# Fitting a minibinder to a DUF6979 family protein

A tyrosine sits in a loop of the target, just past an arginine, a lysine and a glycine, offering an aromatic ring beside a patch of positive charge. The target is a DUF6979 family protein from Serratia, possibly just one domain of it, and the binder is a 64-residue miniprotein.

Target sequence: MMKNAENTVYGSIALVAVRAIIDSGVSPDTAWDTAVQGKEKSCPRGAFLGLCQNGWINGVPRGDYLRKGYLNQQYAINAAQYLLSNSDVKIGVSKLWQEAIKTAQDREKVHNQQMNVVLALNDAGLLQQGVDLT

Starting binder: QEPEYTEEDKRNLRRLKRMYKKVTDPEDKKEILALIQDPRDTSADVKNLRKKNGGLDDGDDDDQ

Co-folded model of the target and the binder:
Amino acid sequence: MMKNAENTVYGSIALVAVRAIIDSGVSPDTAWDTAVQGKEKSCPRGAFLGLCQNGWINGVPRGDYLRKGYLNQQYAINAAQYLLSNSDVKIGVSKLWQEAIKTAQDREKVHNQQMNVVLALNDAGLLQQGVDLT
Amino acid sequence: QEPEYTEEDKRNLRRLKRMYKKVTDPEDKKEILALIQDPRDTSADVKNLRKKNGGLDDGDDDDQ
Repeated sequence: MMKNAENTVYGSIALVAVRAIIDSGVSPDTAWDTAVQGKEKSCPRGAFLGLCQNGWINGVPRGDYLRKGYLNQQYAINAAQYLLSNSDVKIGVSKLWQEAIKTAQDREKVHNQQMNVVLALNDAGLLQQGVDLT
Repeated sequence: QEPEYTEEDKRNLRRLKRMYKKVTDPEDKKEILALIQDPRDTSADVKNLRKKNGGLDDGDDDDQ
């Protein structure tokens, strides 16, 4: 049975992290590191911080949270752009991931929970148009 | 626009490639492949995968 994105491990972590940023003013990297409670995965972290860094989350300021060129940043942005442009479409993780990696030369990139983060933010109404890296 | 990898990133990539050959759990193999595709800031991932899949027998050069 497929979980709603907000109930996935990294989807829920992303939502907790955003709430901490908005409510307490902590930096996005601190908010994520606190919310993850030792379950750290770099792929969903990169997706979350990539959206934060580039202004794609309402209420979260831009900043320098990720190393230049980190690939999951771009994949998260691509997915967020797709969701904002197709707000009337219901989409699952696998299809969203395929949209996210369309800019990669190797369309066989392996998904590791990045889209759970993006979908949870989208379902919560937290995505906004930010800076596109392409 | 080529990413610059640190020495730690390169060490983690070597560790991930070695683990890929040894690990049998298909979900862990899938995660390892994802990390190989961008090994930046993967030290926590590598540590967690080593713990899950056999501890210290992986022969980490940096532990000696």

That tyrosine is Y70, and its loop runs from R67 into a helix bearing L71, N72 and Y75. The site also takes in the target's E40, K41 and S42, and a loop with K109, V110 and N112. Every structure and binding effect described here is a model's prediction, and none is an experimental finding. Each mutant is made from the working design, the best so far, and compared with it.

## 1. E4D

The binder's E4, in the opening loop, hydrogen-bonds through its backbone to the target's R67. What does shortening it by one carbon do?

E4D is predicted to stabilize the complex and enters the working design. D4 keeps the backbone bond, while the binder's R40 loses one to the backbone of the target's K68. These contacts do not explain the gain.

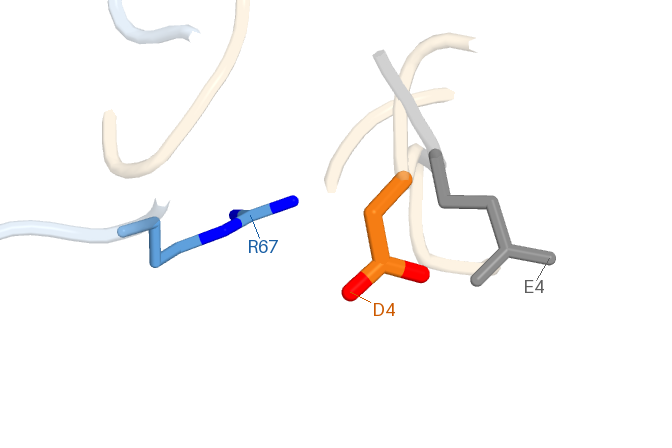
E4D beside the target's R67, with the old side chain gray, the new one orange and target residues blue. Throughout, dashed lines are the polar contacts of just the one model drawn; the text follows the consensus of the predictions, so the two can differ.

## 2. D9T

In the binder's first helix, D9 forms a salt bridge with the target's R67. How does a neutral threonine compare?

The mutant ranks worse, so D9 stays. T9 makes no lasting contact with the target, probably because a hydroxyl cannot replace the attraction between carboxylate and arginine.

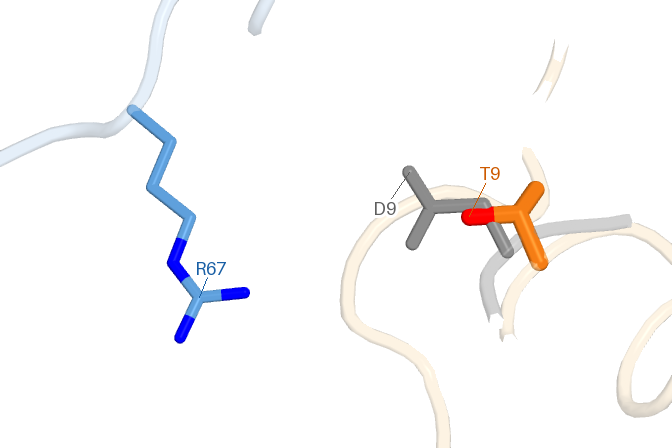
D9T with the target's R67.

## 3. D38T

D38, in the loop after the binder's second helix, lies against the target's Y70 and L71 and hydrogen-bonds to the L71 backbone. What does threonine do here?

Predicted affinity is far lower, and D38 is kept. The mutant has no reliable binding pose, so its contacts cannot be read. Threonine removes the charge and branches close to the main chain, and either change might unsettle this loop.

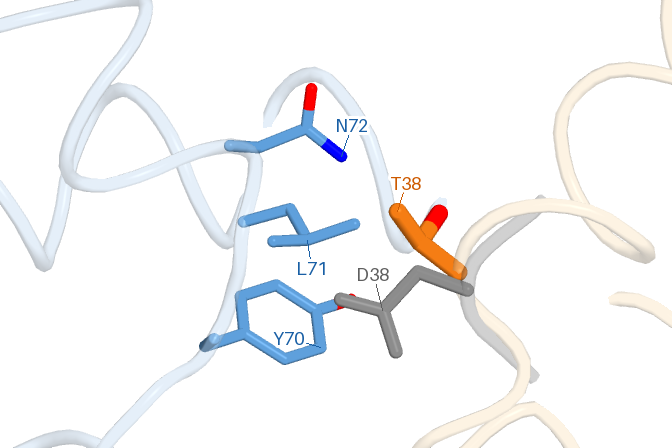
D38T laid onto the earlier design's pose, with the target's Y70, L71 and N72.

## 4. R40K

The binder's R40, in the same loop, rests against the target's Y70 and the like-charged R67, and hydrogen-bonds to the backbone of G69. Are arginine and lysine interchangeable here?

R40K ranks far worse and is dropped. Its position on the target becomes uncertain. Lysine may retain the repulsion from R67 while giving up the flat guanidinium group whose packing and hydrogen bonding offset it.

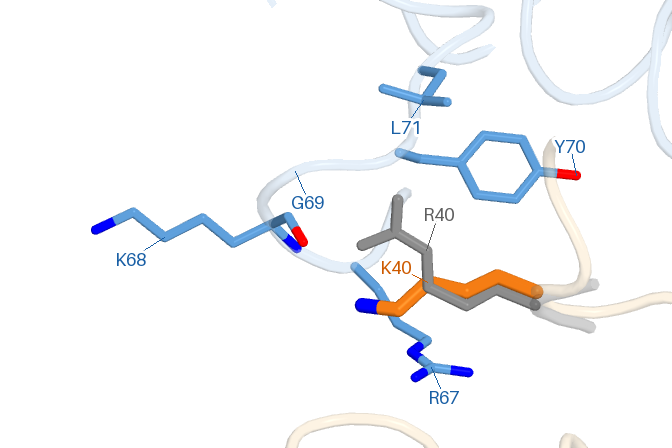
R40K laid onto the earlier design's pose, beside the target's R67 to L71.

## 5. K30N and R40L

The binder's K30, in the second helix, touches the target's V110, while R40 still lies by R67, G69 and Y70. What happens when they become asparagine and leucine?

Predicted affinity is higher, and both mutations are carried forward. N30 still touches V110 and adds a hydrogen bond to the backbone of the target's H111, while L40 packs against G69 and Y70. The binder's Q1, P3 and D38 also gain contacts, with the target's K68, G69 and N72 respectively. Removing a positive charge near R67 plausibly helps, but neither mutation can be credited alone.

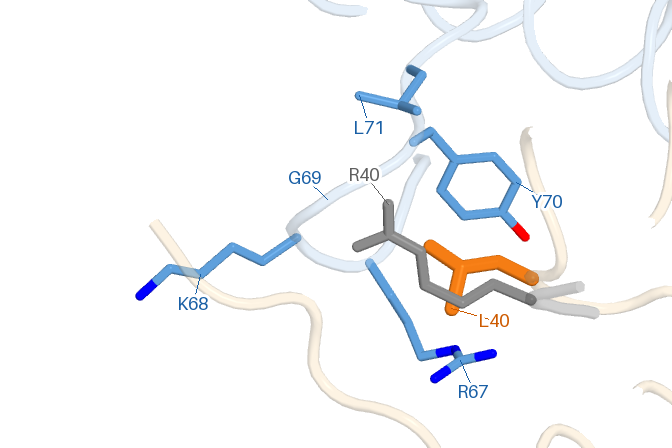
R40L beside the target's R67 to L71.

## 6. D41A

The binder's loop residue D41 forms a salt bridge with the target's R67, and both touches and hydrogen-bonds to Y70. What follows from trimming it to alanine?

The mutation is predicted to destabilize the complex greatly, so D41 remains. No dependable pose emerges. Alanine removes charge, hydrogen bonding and some bulk at once, and this mutant cannot tell us which matters.

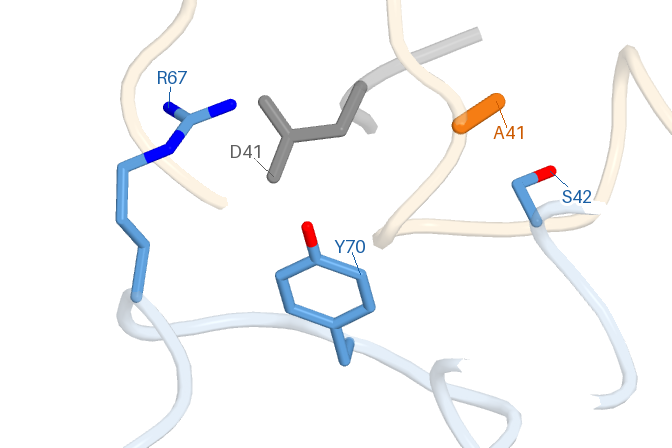
D41A laid onto the earlier design's pose, with the target's S42, R67 and Y70.

## 7. A34Y

From the binder's second helix, A34 only grazes the target's C43, V110 and N112. How does a tyrosine fare in that space?

It ranks far worse, and the alanine stays. The mutant cannot be placed on the target with confidence. Light contact need not mean spare room, and the ring probably crowds a spot where the helix passes close to the target.

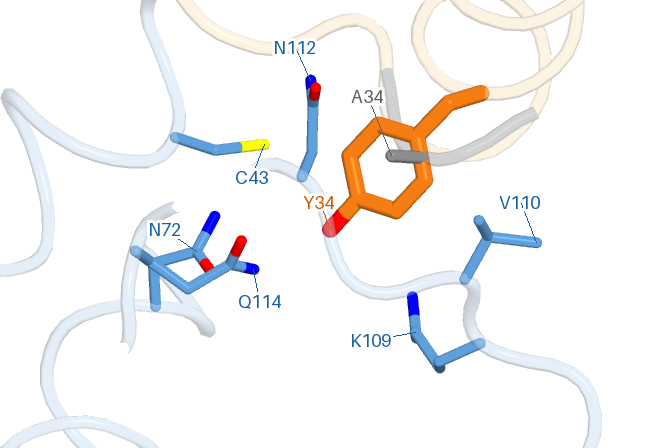
A34Y among the target's C43, N72, K109, V110, N112 and Q114.

## 8. D41N

Consider again the binder's D41, with its salt bridge to the target's R67 and its hydrogen bond and packing with Y70. What if it becomes asparagine, similar in shape but uncharged?

Predicted affinity is essentially unchanged, and the working design keeps D41. N41 still lies against Y70 but loses the salt bridge and the hydrogen bond, and the binder's D45 loses a bond to the target's S42. Set beside D41A, this suggests that a compact polar group matters more here than charge.

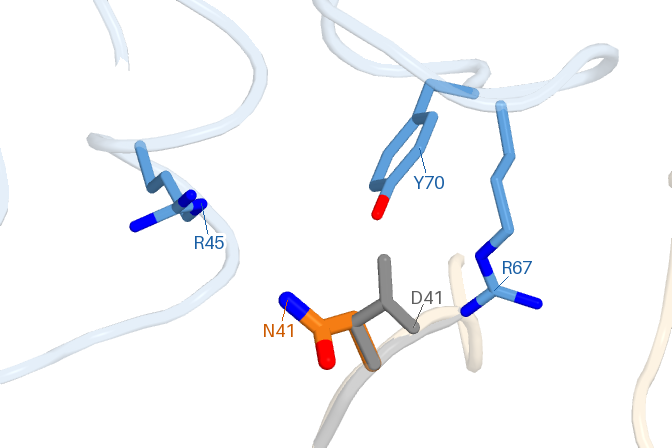
D41N with the target's R45, R67 and Y70.

## 9. D4F

The binder's D4 bonds to the target's R67 through its backbone. Does the side chain matter when it is swapped for phenylalanine?

D4F ranks worse and is set aside. The backbone bond survives, but the binder's L40 no longer touches the target's G69. A short acid probably suits the neighborhood of R67 and K68 better than a bulky, nonpolar ring.

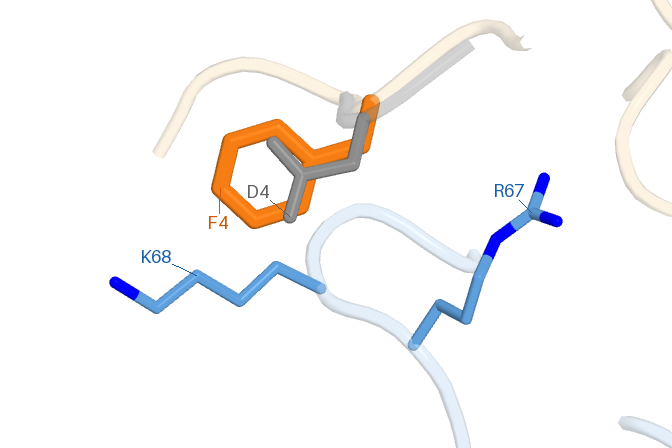
D4F beside the target's R67 and K68.

## 10. Q37I

Q37, in the binder's second helix, lies along the target's K109 and hydrogen-bonds to the backbone of V110. What does isoleucine do in its place?

Predicted affinity is much lower, so Q37 is retained. The mutant finds no convincing pose. Isoleucine has no side-chain group to satisfy the target's backbone, and its branched shape may also fit poorly.

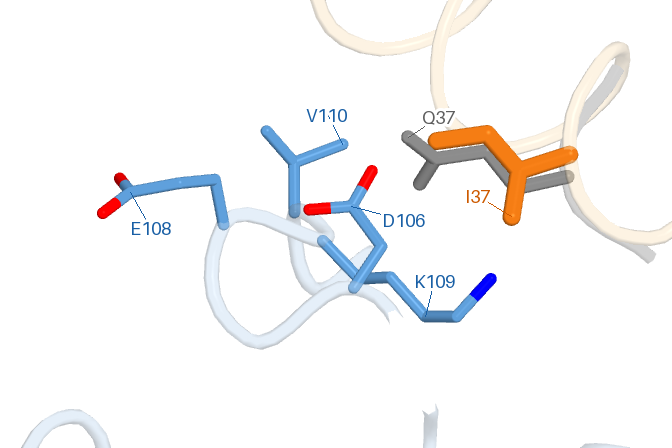
Q37I with the target's D106, E108, K109 and V110.

## 11. L40E

The binder's L40 sits against the target's G69 and Y70. What comes of replacing it with a glutamate?

L40E is predicted to stabilize the complex and joins the working design. The binder's E40 still touches Y70, and it hydrogen-bonds to the N72 side chain and to the backbone of L71 and N72. These two target residues begin a helix, where free backbone NH groups often welcome a carboxylate, a likely reason for the gain.

Other contacts shift too. The binder's D38 gives up its packing on L71 and its bonds to N72, while P3 reaches the target's L71, T6 touches R67, and D9 hydrogen-bonds to Y70.

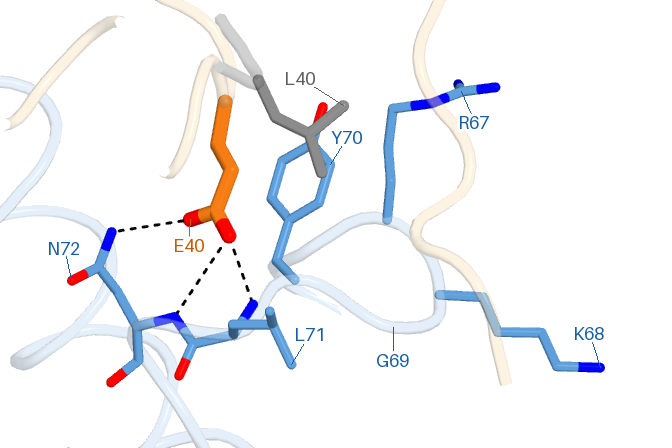
L40E beside the target's R67 to N72.

## 12. P3K

P3, in the binder's opening loop, rests on the target's G69 and L71. How does a flexible, charged lysine compare?

The mutant ranks worse, and P3 stays. K3 touches only L71. The binder's E40 gains a salt bridge with the target's R67, but T6 loses R67, and D9 and D38 lose their bonds to Y70 and Y75 respectively. Proline's rigidity may help position the loop, and lysine brings positive charge to an already basic patch.

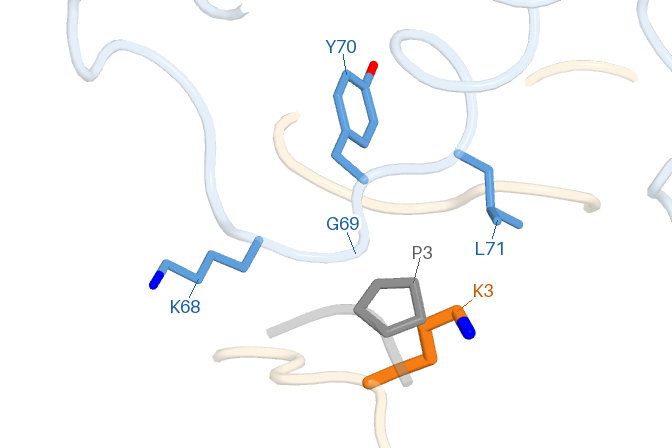
P3K beside the target's K68 to L71.

## 13. E31S

In the binder's second helix, E31 forms a salt bridge with the target's K41. What is the effect of serine?

Predicted affinity is lower, so E31 is kept. S31 hydrogen-bonds to the target's K41 and N112, but these neutral bonds apparently do not make up for the charge pair. Further off, the binder's E40 trades its bond to the L71 backbone for a salt bridge with R67, and T6 and D9 lose their contacts with R67 and Y70.

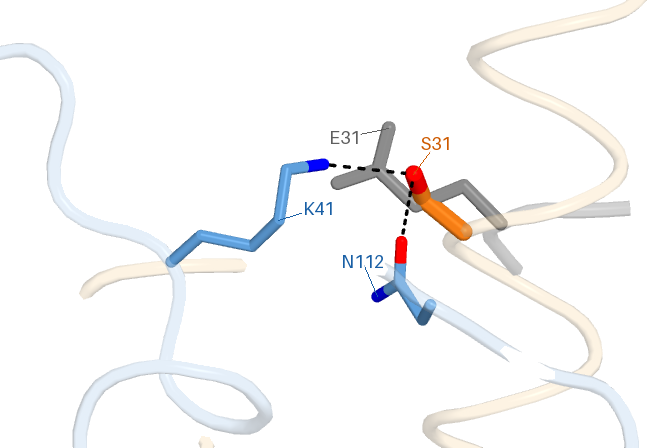
E31S with the target's K41 and N112.

## 14. D4E and E40Q

The binder's D4 now makes a salt bridge and a backbone bond with the target's R67, and touches and bonds to K68. The binder's E40 touches Y70 and bonds to L71 and N72. What if D4 is lengthened to glutamate and E40 neutralized to glutamine?

Together they are predicted to destabilize the complex, and neither is adopted. E4 loses the salt bridge and the backbone bond with K68. Q40 keeps to Y70, bonding to it through its own backbone, and lets go of L71 and N72. Either loss could be responsible.

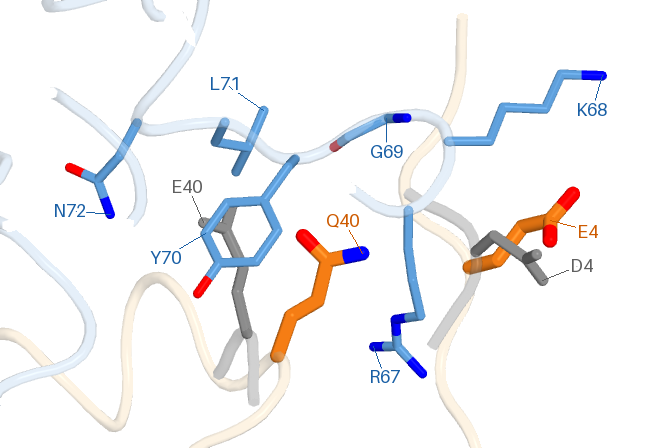
E40Q and D4E beside the target's R67 to N72.

## 15. S43R

S43, in the binder's third helix, has no persistent contact with the target. What does an arginine bring?

S43R ranks worse and is discarded. R43 makes no lasting contact either, although the binder's D38 regains its packing against the target's L71. The contacts leave this result unexplained.

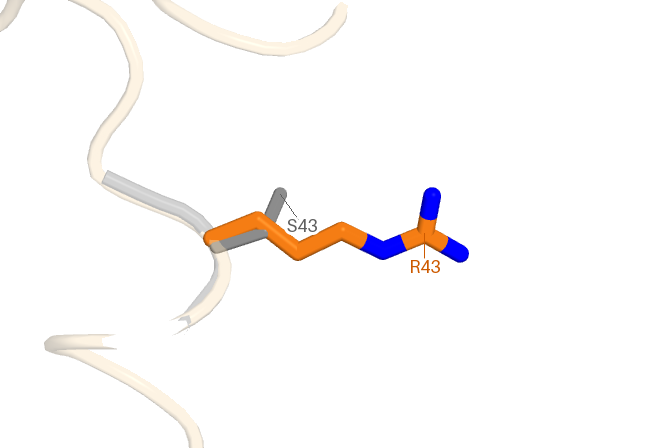
S43R, with no target residue near enough to be drawn.

## 16. D41M

The binder's D41 now touches and hydrogen-bonds to the target's Y70, without the earlier salt bridge. How does methionine behave next to that ring?

Predicted affinity is far lower, so D41 stays. No trustworthy pose is found. With alanine also faring badly and asparagine tolerated, the position seems to need a short polar side chain.

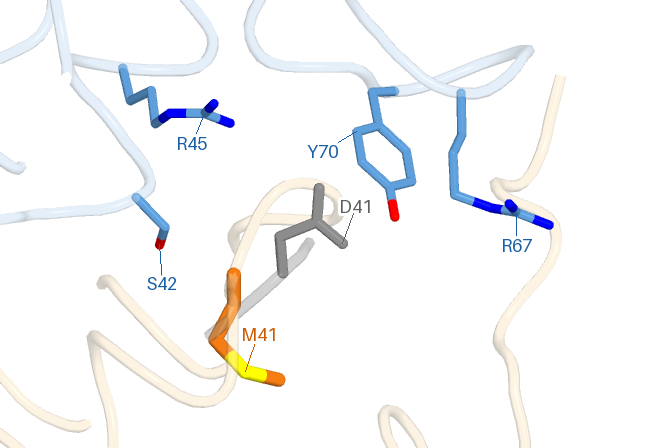
D41M laid onto the earlier design's pose, with the target's S42, R45, R67 and Y70.

## 17. E40Q

The binder's E40 lies against the target's Y70 and hydrogen-bonds to L71 and N72. What does glutamine do when D4 is left alone?

On its own, E40Q ranks worse, and the glutamate remains. Q40 bonds to the backbone of the target's K68 and Y70 instead, while the binder's D38 returns to L71 and N72 and loses its bond to Y75. Since the two side chains are nearly the same size, the carboxylate is probably what suits the start of the target's helix.

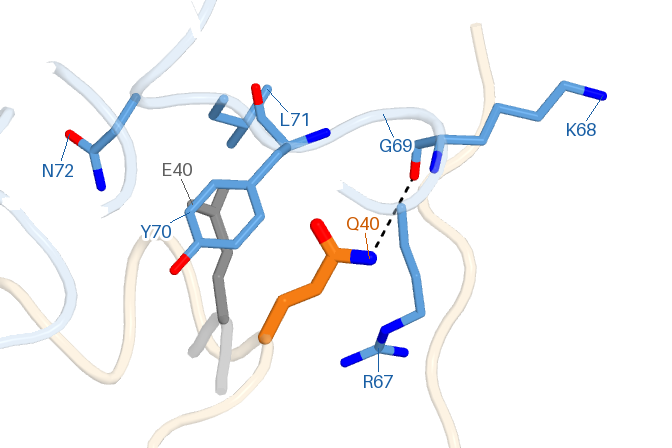
E40Q beside the target's R67 to N72.

## 18. D38E

The binder's D38 now touches and hydrogen-bonds to the target's Y75, and forms a salt bridge with K109. What difference does one more carbon make?

D38E is predicted to destabilize the complex and is not kept. E38 preserves all those contacts and also touches the target's L71, but the binder's A34 loses contact with V110. The longer side chain may nudge the second helix out of place. Given the threonine result as well, both shape and length appear to matter.

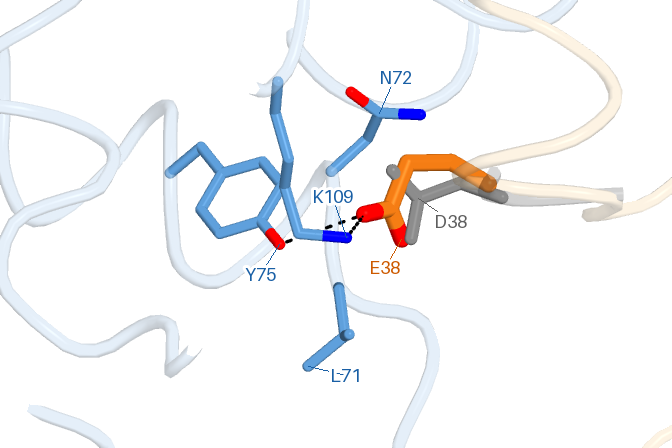
D38E with the target's L71, N72, Y75 and K109.

## What does this target want from a binder?

The best design overall is the mutant from step 11, which differs from the start by E4D, K30N and R40E. It ranks far better than the starting binder, and its interface is predicted with confidence.

Final binder: QEPDYTEEDKRNLRRLKRMYKKVTDPEDKNEILALIQDPEDTSADVKNLRKKNGGLDDGDDDDQ

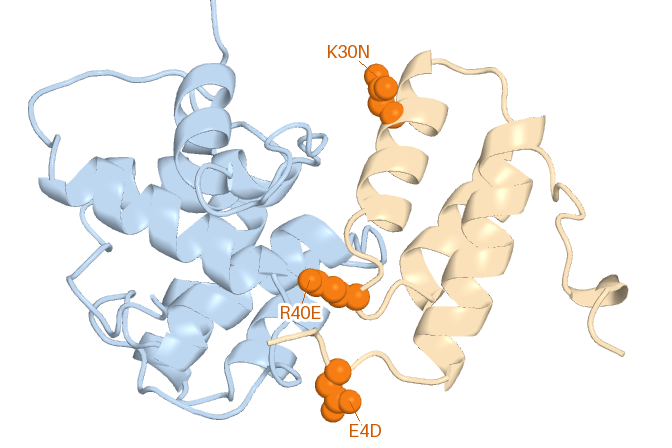
The final complex, with the target pale blue, the binder pale orange and the side chains that differ from the start as orange spheres.

The predictions favor acidic and polar side chains of well-matched length around the target's Y70. In the binder's central loop, that means aspartate at 38 for Y75 and K109, glutamate at 40 for L71 and N72, and aspartate or asparagine at 41 against Y70. Nearer the binder's N-terminus, they favor proline at 3 against G69 and L71, aspartate at 4 for R67, and aspartate at 9, which ends up bonded to Y70.

Along the binder's second helix, they favor glutamate at 31 for the target's K41, a small residue at 34 against V110 and N112, and glutamine at 37 for the V110 backbone. The binder's L33 also touches V110, and its A44, D45 and N48 meet the target's E40 to S42, but these positions are untested. N30 is never tried alone and has no steady contact in the final complex.

The predictions weigh most heavily against a large ring at binder position 34, isoleucine at 37, threonine at 38, lysine at 40 and nonpolar side chains at 41. They also disfavor adding positive charge at 3 or 43 and neutralizing the acids at 4, 9, 31 or 40.